Fitting a nanobody to a SnoaL-like protein from Burkholderia

How does a binder grip a surface that offers mostly small, nonpolar side chains? The site on this Burkholderia SnoaL-like domain-containing protein is largely helical, rich in alanine and bordered by acidic residues. A partner has to fit closely against the nonpolar part while accommodating the charges around it. All structures and binding effects described here come from computation, not from laboratory measurement.

The target sequence is MNCRDIAQAFFDRYRQHDIEGMLALFAPDATIDYVPIAATGAAAVQGAAIWTALTDAFPDLSNEIDAIHADGAGRHATVEVTIRGTQAQDFLGIRHRGKSFSLRHAFVFEFDADARITRLTAYWDNVKLFEDLGKTTLG

The starting nanobody (VHH) is QVQLQESGGGLVQAGGSLRLSCKASGIDFPLYFMTWYRQAPGKERELVALISPGGSTYTVDSVKGRFTISRDNVQNTVYLEMNNLKPEDTAVYYCNAMSWEERADYWGQGTQVTVSS

Residues are numbered sequentially along each chain, not by an antibody scheme. Each mutant is compared with the parent sequence, the best design up to that point.

What does L50I+R103V do to the starting nanobody? Result: The mutant is predicted to bind much worse. In the parent, CDR2 residue Leu50 rests against target Ala48, Ala49 and Thr52, while Arg103 in CDR3 only grazes target Ala38. The mutant has no reliable modelled position on the target, and either change could be responsible.

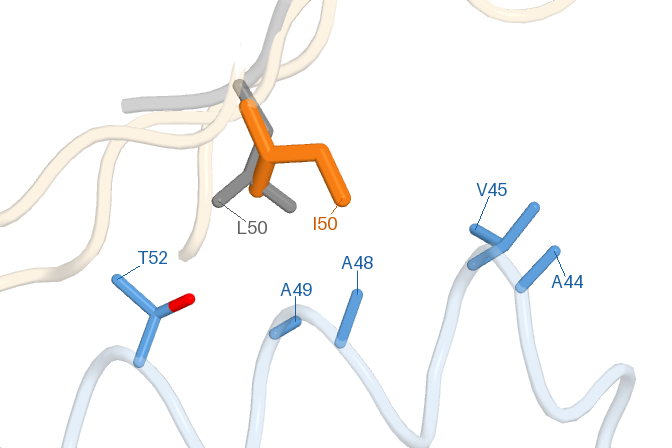
L50I beside target Ala48, Ala49 and Thr52, with the old side chain gray, the new one orange and target residues blue. Each close-up shows one of several predicted models, with close polar atoms joined by dashes; the discussion ignores those that don't recur across predictions.

What about R103L alone? Result: It is predicted to destabilize the complex greatly. No dependable binding arrangement emerges, which the faint contact between Arg103 and target Ala38 does not explain. The arginine's charge may suit the acidic surroundings, or it may help shape CDR3.

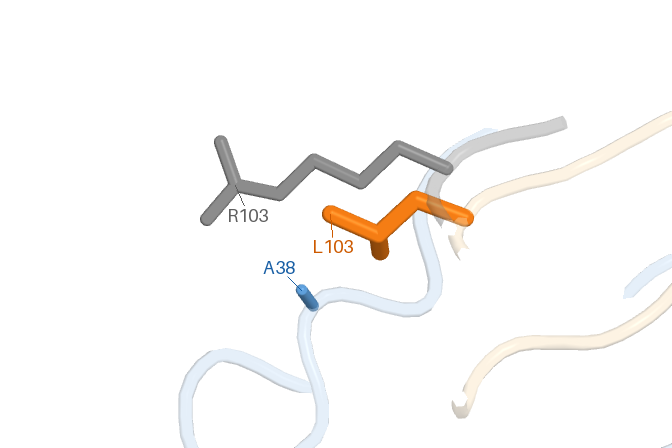
R103L near target Ala38.

How does Y58K fare in CDR2? Result: Predicted binding is much worse. The binder's Tyr58 lies against target Ile19, Glu20, Ala48 and Thr52 and hydrogen-bonds to Glu20. Lysine could in principle pair with that glutamate, but the mutant finds no convincing placement, suggesting that a flexible chain cannot replace the broad ring.

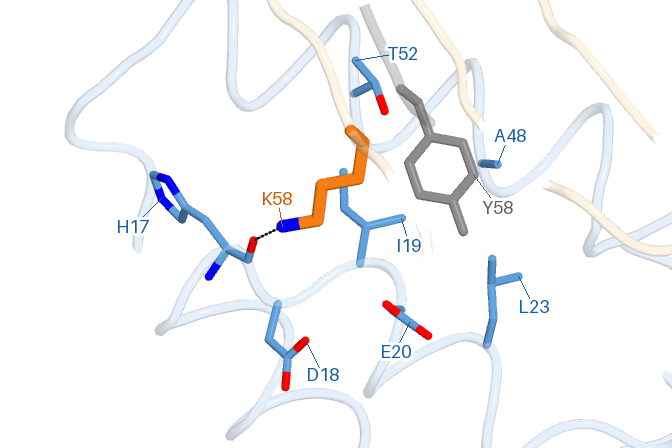
Y58K among target Ile19, Glu20, Ala48 and Thr52.

What happens with M98A in CDR3? Result: The complex is predicted to be far less stable. The binder's Met98 just reaches target Gln46 and Ala49, and with alanine the binding position becomes uncertain. Shortening the side chain may leave a gap over the target helix.

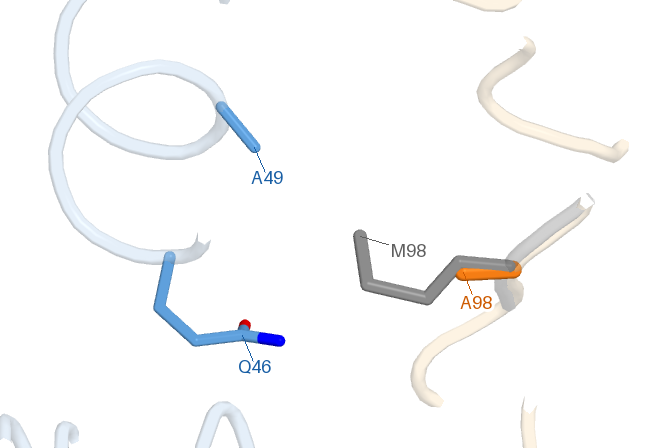
M98A laid onto the parent's pose, beside target Gln46 and Ala49.

What is the effect of P30S+G54T? Result: This mutant is predicted to bind better and becomes the parent sequence. Neither proline nor serine at CDR1 position 30 makes a lasting target contact. In CDR2, Gly54 brushes target Gln89, whereas Thr54 also brushes Asp56 and Asp90. That extra reach may help, as may altered loop flexibility, but neither change is tested alone.

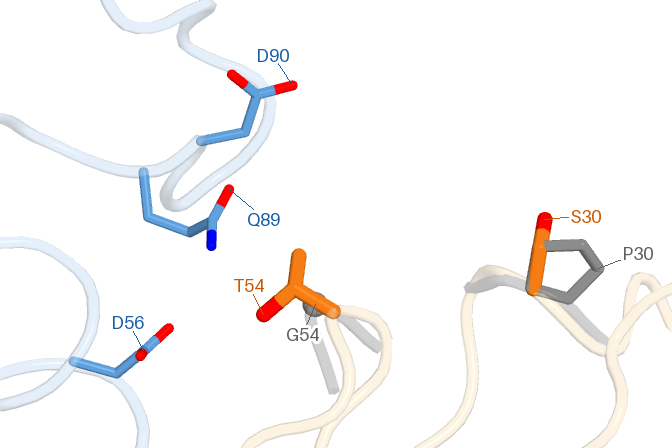
G54T, from P30S+G54T, with target Asp56, Gln89 and Asp90.

How does this parent respond to L50S+M98F? Result: The pair is predicted to destabilize the complex severely. Serine puts a small polar group where the binder's Leu50 covers target Ala48 and Ala49, and phenylalanine adds bulk near target Gln46 and Ala49. The model cannot place the mutant reliably, and this result alone does not separate the two changes.

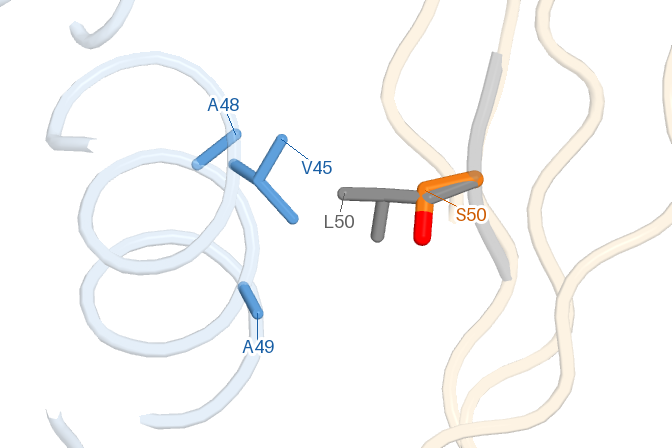
L50S laid onto the parent's pose, facing target Val45, Ala48 and Ala49.

What follows from Y58K+W100Y? Result: The mutant is predicted to bind far worse. Besides removing the Tyr58 ring, it shrinks CDR3 residue Trp100, which spans target Ile37, Ala39, Ala49 and Ile50 and hydrogen-bonds to Gln46. No trustworthy arrangement remains. Y58K was already damaging in the starting design, so little can be inferred about Tyr100.

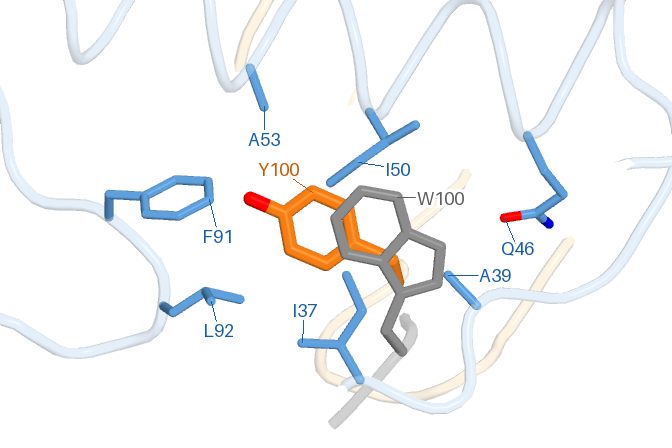
W100Y with target Ile37, Ala39, Gln46 and Ile50.

What does R103M do? Result: It is predicted to weaken binding greatly, leaving the binder's position unresolved. Methionine keeps much of arginine's length but lacks its charged tip. That tip may therefore matter, although the light touch on target Ala38 does not show how.

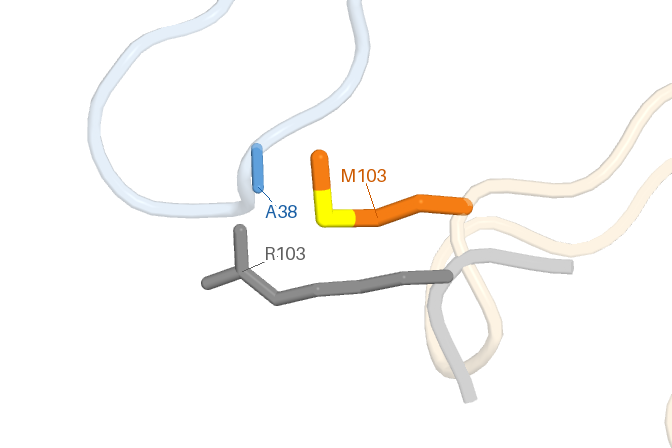
R103M next to target Ala38.

How does L50V+W100Y compare? Result: It is predicted to destabilize the complex markedly. The binder's Leu50 and Trp100 both meet target Ala49, and both replacements are smaller. The mutant has no well-defined placement, possibly because less of the nonpolar patch is covered, though the blame cannot be divided.

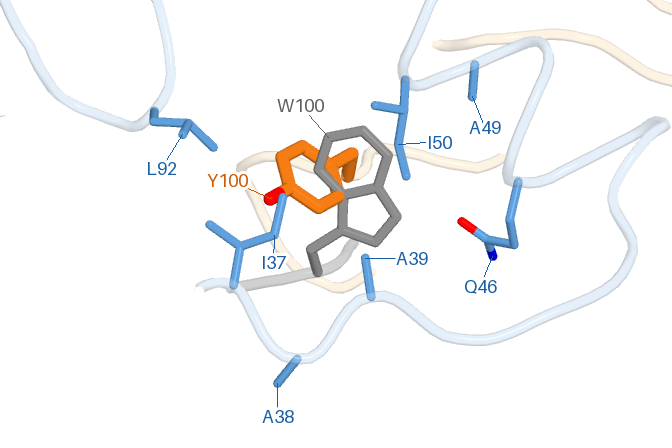
W100Y with target Ile37, Ala39, Gln46, Ala49 and Ile50.

What comes of F33L+R103G? Result: Much worse binding is predicted. In the parent, CDR1 residue Phe33 sits on target Ala49 and Ala53. In the mutant the binder shifts, so that Leu33 meets target Leu92 and Gly103 skims target Ile37. Binder Asp28 gains a salt bridge to target Arg95, and binder Leu31 contacts target Asp90 and forms a backbone hydrogen bond with Gly93. However, binder Leu50, Ser56 and Tyr58 lose their packing on target Ala48, Asp56 and Ile19, respectively. The new contacts apparently do not make up for the old fit.

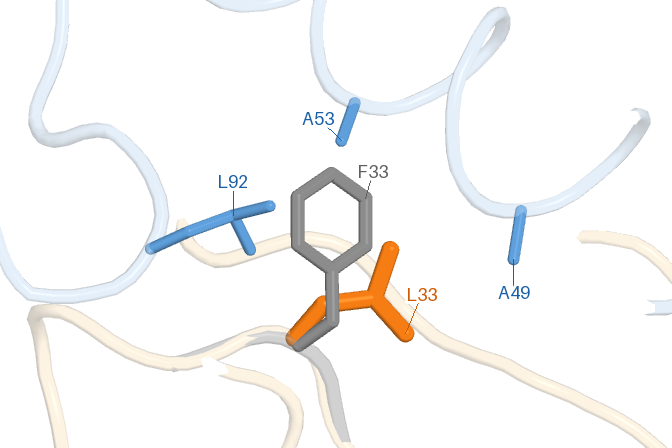
F33L with target Ala49, Ala53 and Leu92, the old binder laid onto the new pose.

What does Y58K do on its own in the current parent? Result: It is again predicted to bind much worse. Here Tyr58 covers target Ile19 and Ala48 and hydrogen-bonds to Glu20, while the lysine mutant cannot be placed with confidence. The changes at binder positions 30 and 54 do not seem to relieve the need for the ring.

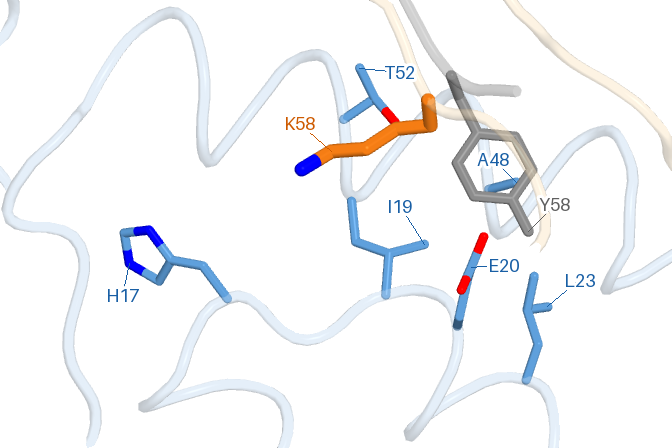
Y58K with target Ile19, Glu20 and Ala48.

And the opposite charge, Y58E? Result: This is predicted to destabilize the complex strongly, with no clear binding arrangement. Glutamate might be repelled by target Glu20, but since lysine also fares poorly, the likelier shared cause is lost aromatic packing on target Ile19 and Ala48.

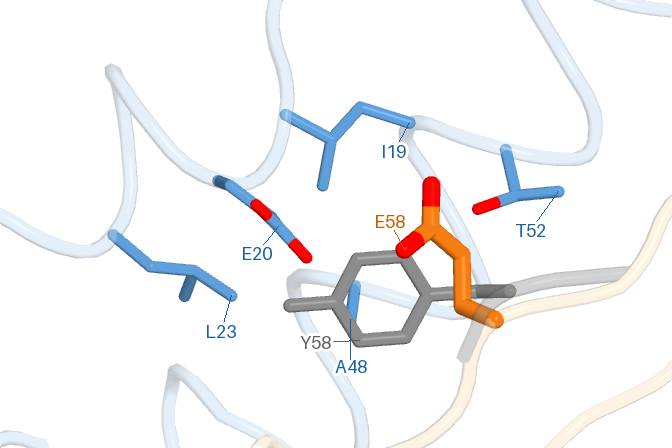
Y58E with target Ile19, Glu20 and Ala48.

How does F33H+R103S behave? Result: The mutant is predicted to bind far worse. Where Phe33 rests on target Ala49 and Ala53, the more polar His33 only grazes Ala49. Ser103 makes no lasting contact, and binder Tyr58 loses its hydrogen bond to target Glu20. Histidine may suit the alanines poorly, but losing Arg103 could be enough to explain the drop.

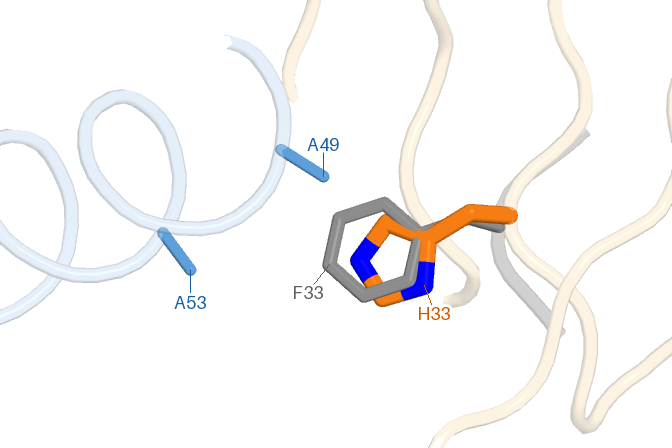
F33H facing target Ala49 and Ala53.

What does R103L do in the current parent? Result: As in the starting design, it is predicted to destabilize the complex greatly. The binder again has no dependable position, an effect out of proportion to the arginine's marginal contact with target Ala38.

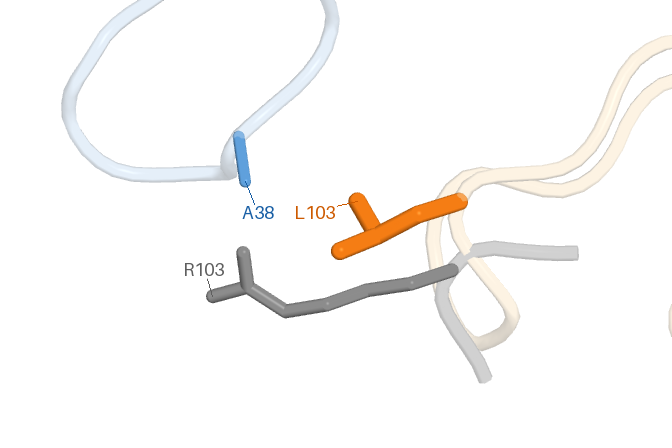
R103L beside target Ala38.

What about the neutral amide of Y58Q? Result: Predicted binding is much worse. Gln58 still touches target Ile19 and hydrogen-bonds to Thr52, but gives up tyrosine's contact with Ala48 and its bond to Glu20. Elsewhere, binder Phe33 gains packing on target Thr52, binder Ser52 hydrogen-bonds to target Asp56, and binder Lys64 forms a salt bridge with target Glu20. Binder Leu50, Ser56 and Asp61 lose packing on target Ala48, Asp56 and Glu20, respectively. Added polar links seem a poor exchange for the ring's close fit.

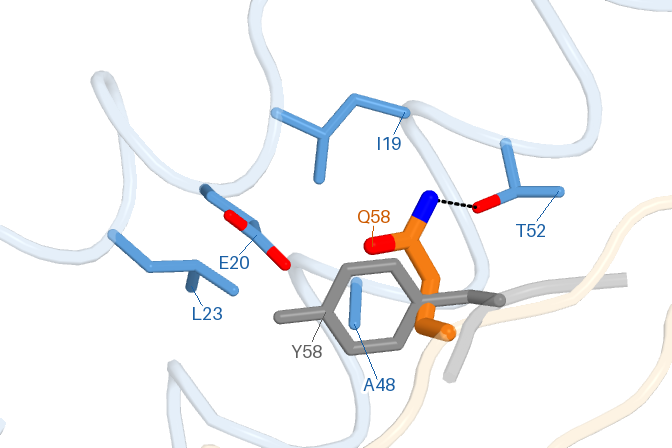
Y58Q among target Ile19, Glu20, Ala48 and Thr52.

What does M98F do by itself? Result: It is predicted to stabilize the complex, and the mutant becomes the parent sequence. Phe98 presses against target Gln46 and Ala49, which methionine only just reaches, and binder Trp100 gains contact with target Leu92. The ring probably fills space that methionine leaves partly open and alanine would leave emptier. This also points to L50S as the harmful change in L50S+M98F.

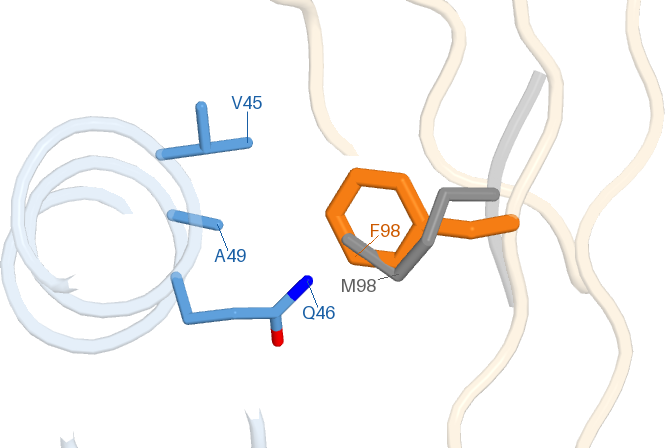
M98F with target Val45, Gln46 and Ala49.

How does S56W fare in CDR2? Result: It is predicted to bind far worse, so the parent is kept. The binder's Ser56 sits against target Asp56 and hydrogen-bonds to it, while the tryptophan mutant has no reliable placement. The large ring probably crowds the helix as well as removing the hydroxyl.

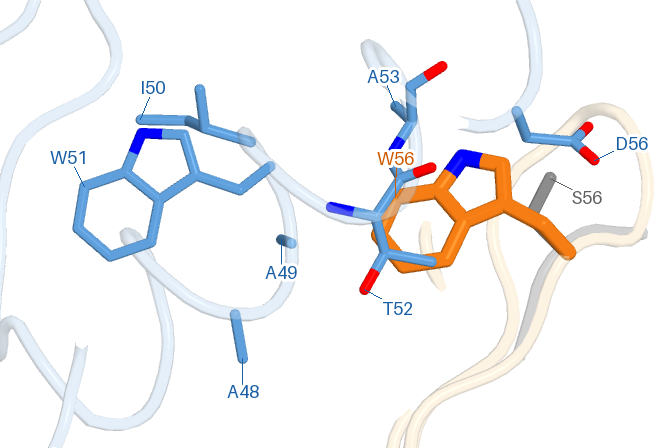
S56W laid onto the parent's pose, near target Thr52, Ala53 and Asp56.

The best design carries P30S+G54T+M98F. It is predicted to bind far better than the starting nanobody, and its interface is modelled with confidence.

Its sequence is QVQLQESGGGLVQAGGSLRLSCKASGIDFSLYFMTWYRQAPGKERELVALISPTGSTYTVDSVKGRFTISRDNVQNTVYLEMNNLKPEDTAVYYCNAFSWEERADYWGQGTQVTVSS

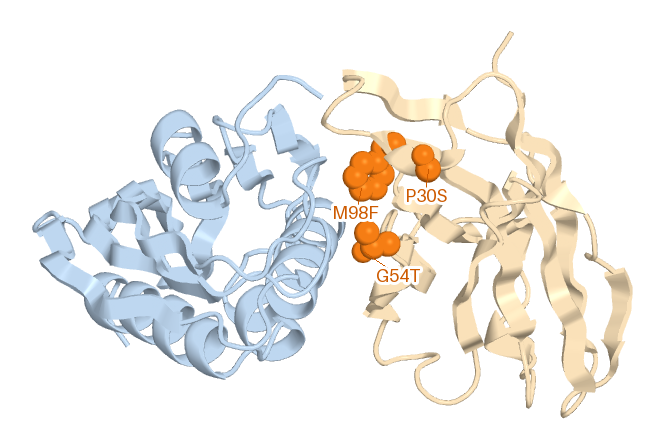
The final complex, with the target pale blue, the binder pale orange and side chains that differ from the start as orange spheres.

What does this target want from a binder? The predictions favor large nonpolar side chains over the small residues of its helix. Binder Phe33, Leu50, Phe98 and Trp100 converge on target Ala49, with Trp100 extending to Ile37, Ala39, Ile50 and Leu92 and hydrogen-bonding to Gln46. Framework residues Tyr37 and Leu47 cover target Val45. The case for a ring at binder position 98 is direct, whereas positions 33, 50 and 100 are changed only in pairs.

Around this core, the predictions favor tyrosine at binder position 58, over target Ile19 and Ala48, although its hydrogen bond to Glu20 is not evident in the final model. They also favor a small hydrogen-bonding residue at binder position 56, Ser30 with Thr54 as a pair, and keeping Arg103 despite its slight contact. Binder Asp61 remains near the like charge of target Glu20, with untested consequences. The changes they disfavor are shrinking the nonpolar core, trading Tyr58 for a charged or amide side chain, adding bulk at position 56 and putting an uncharged residue at position 103.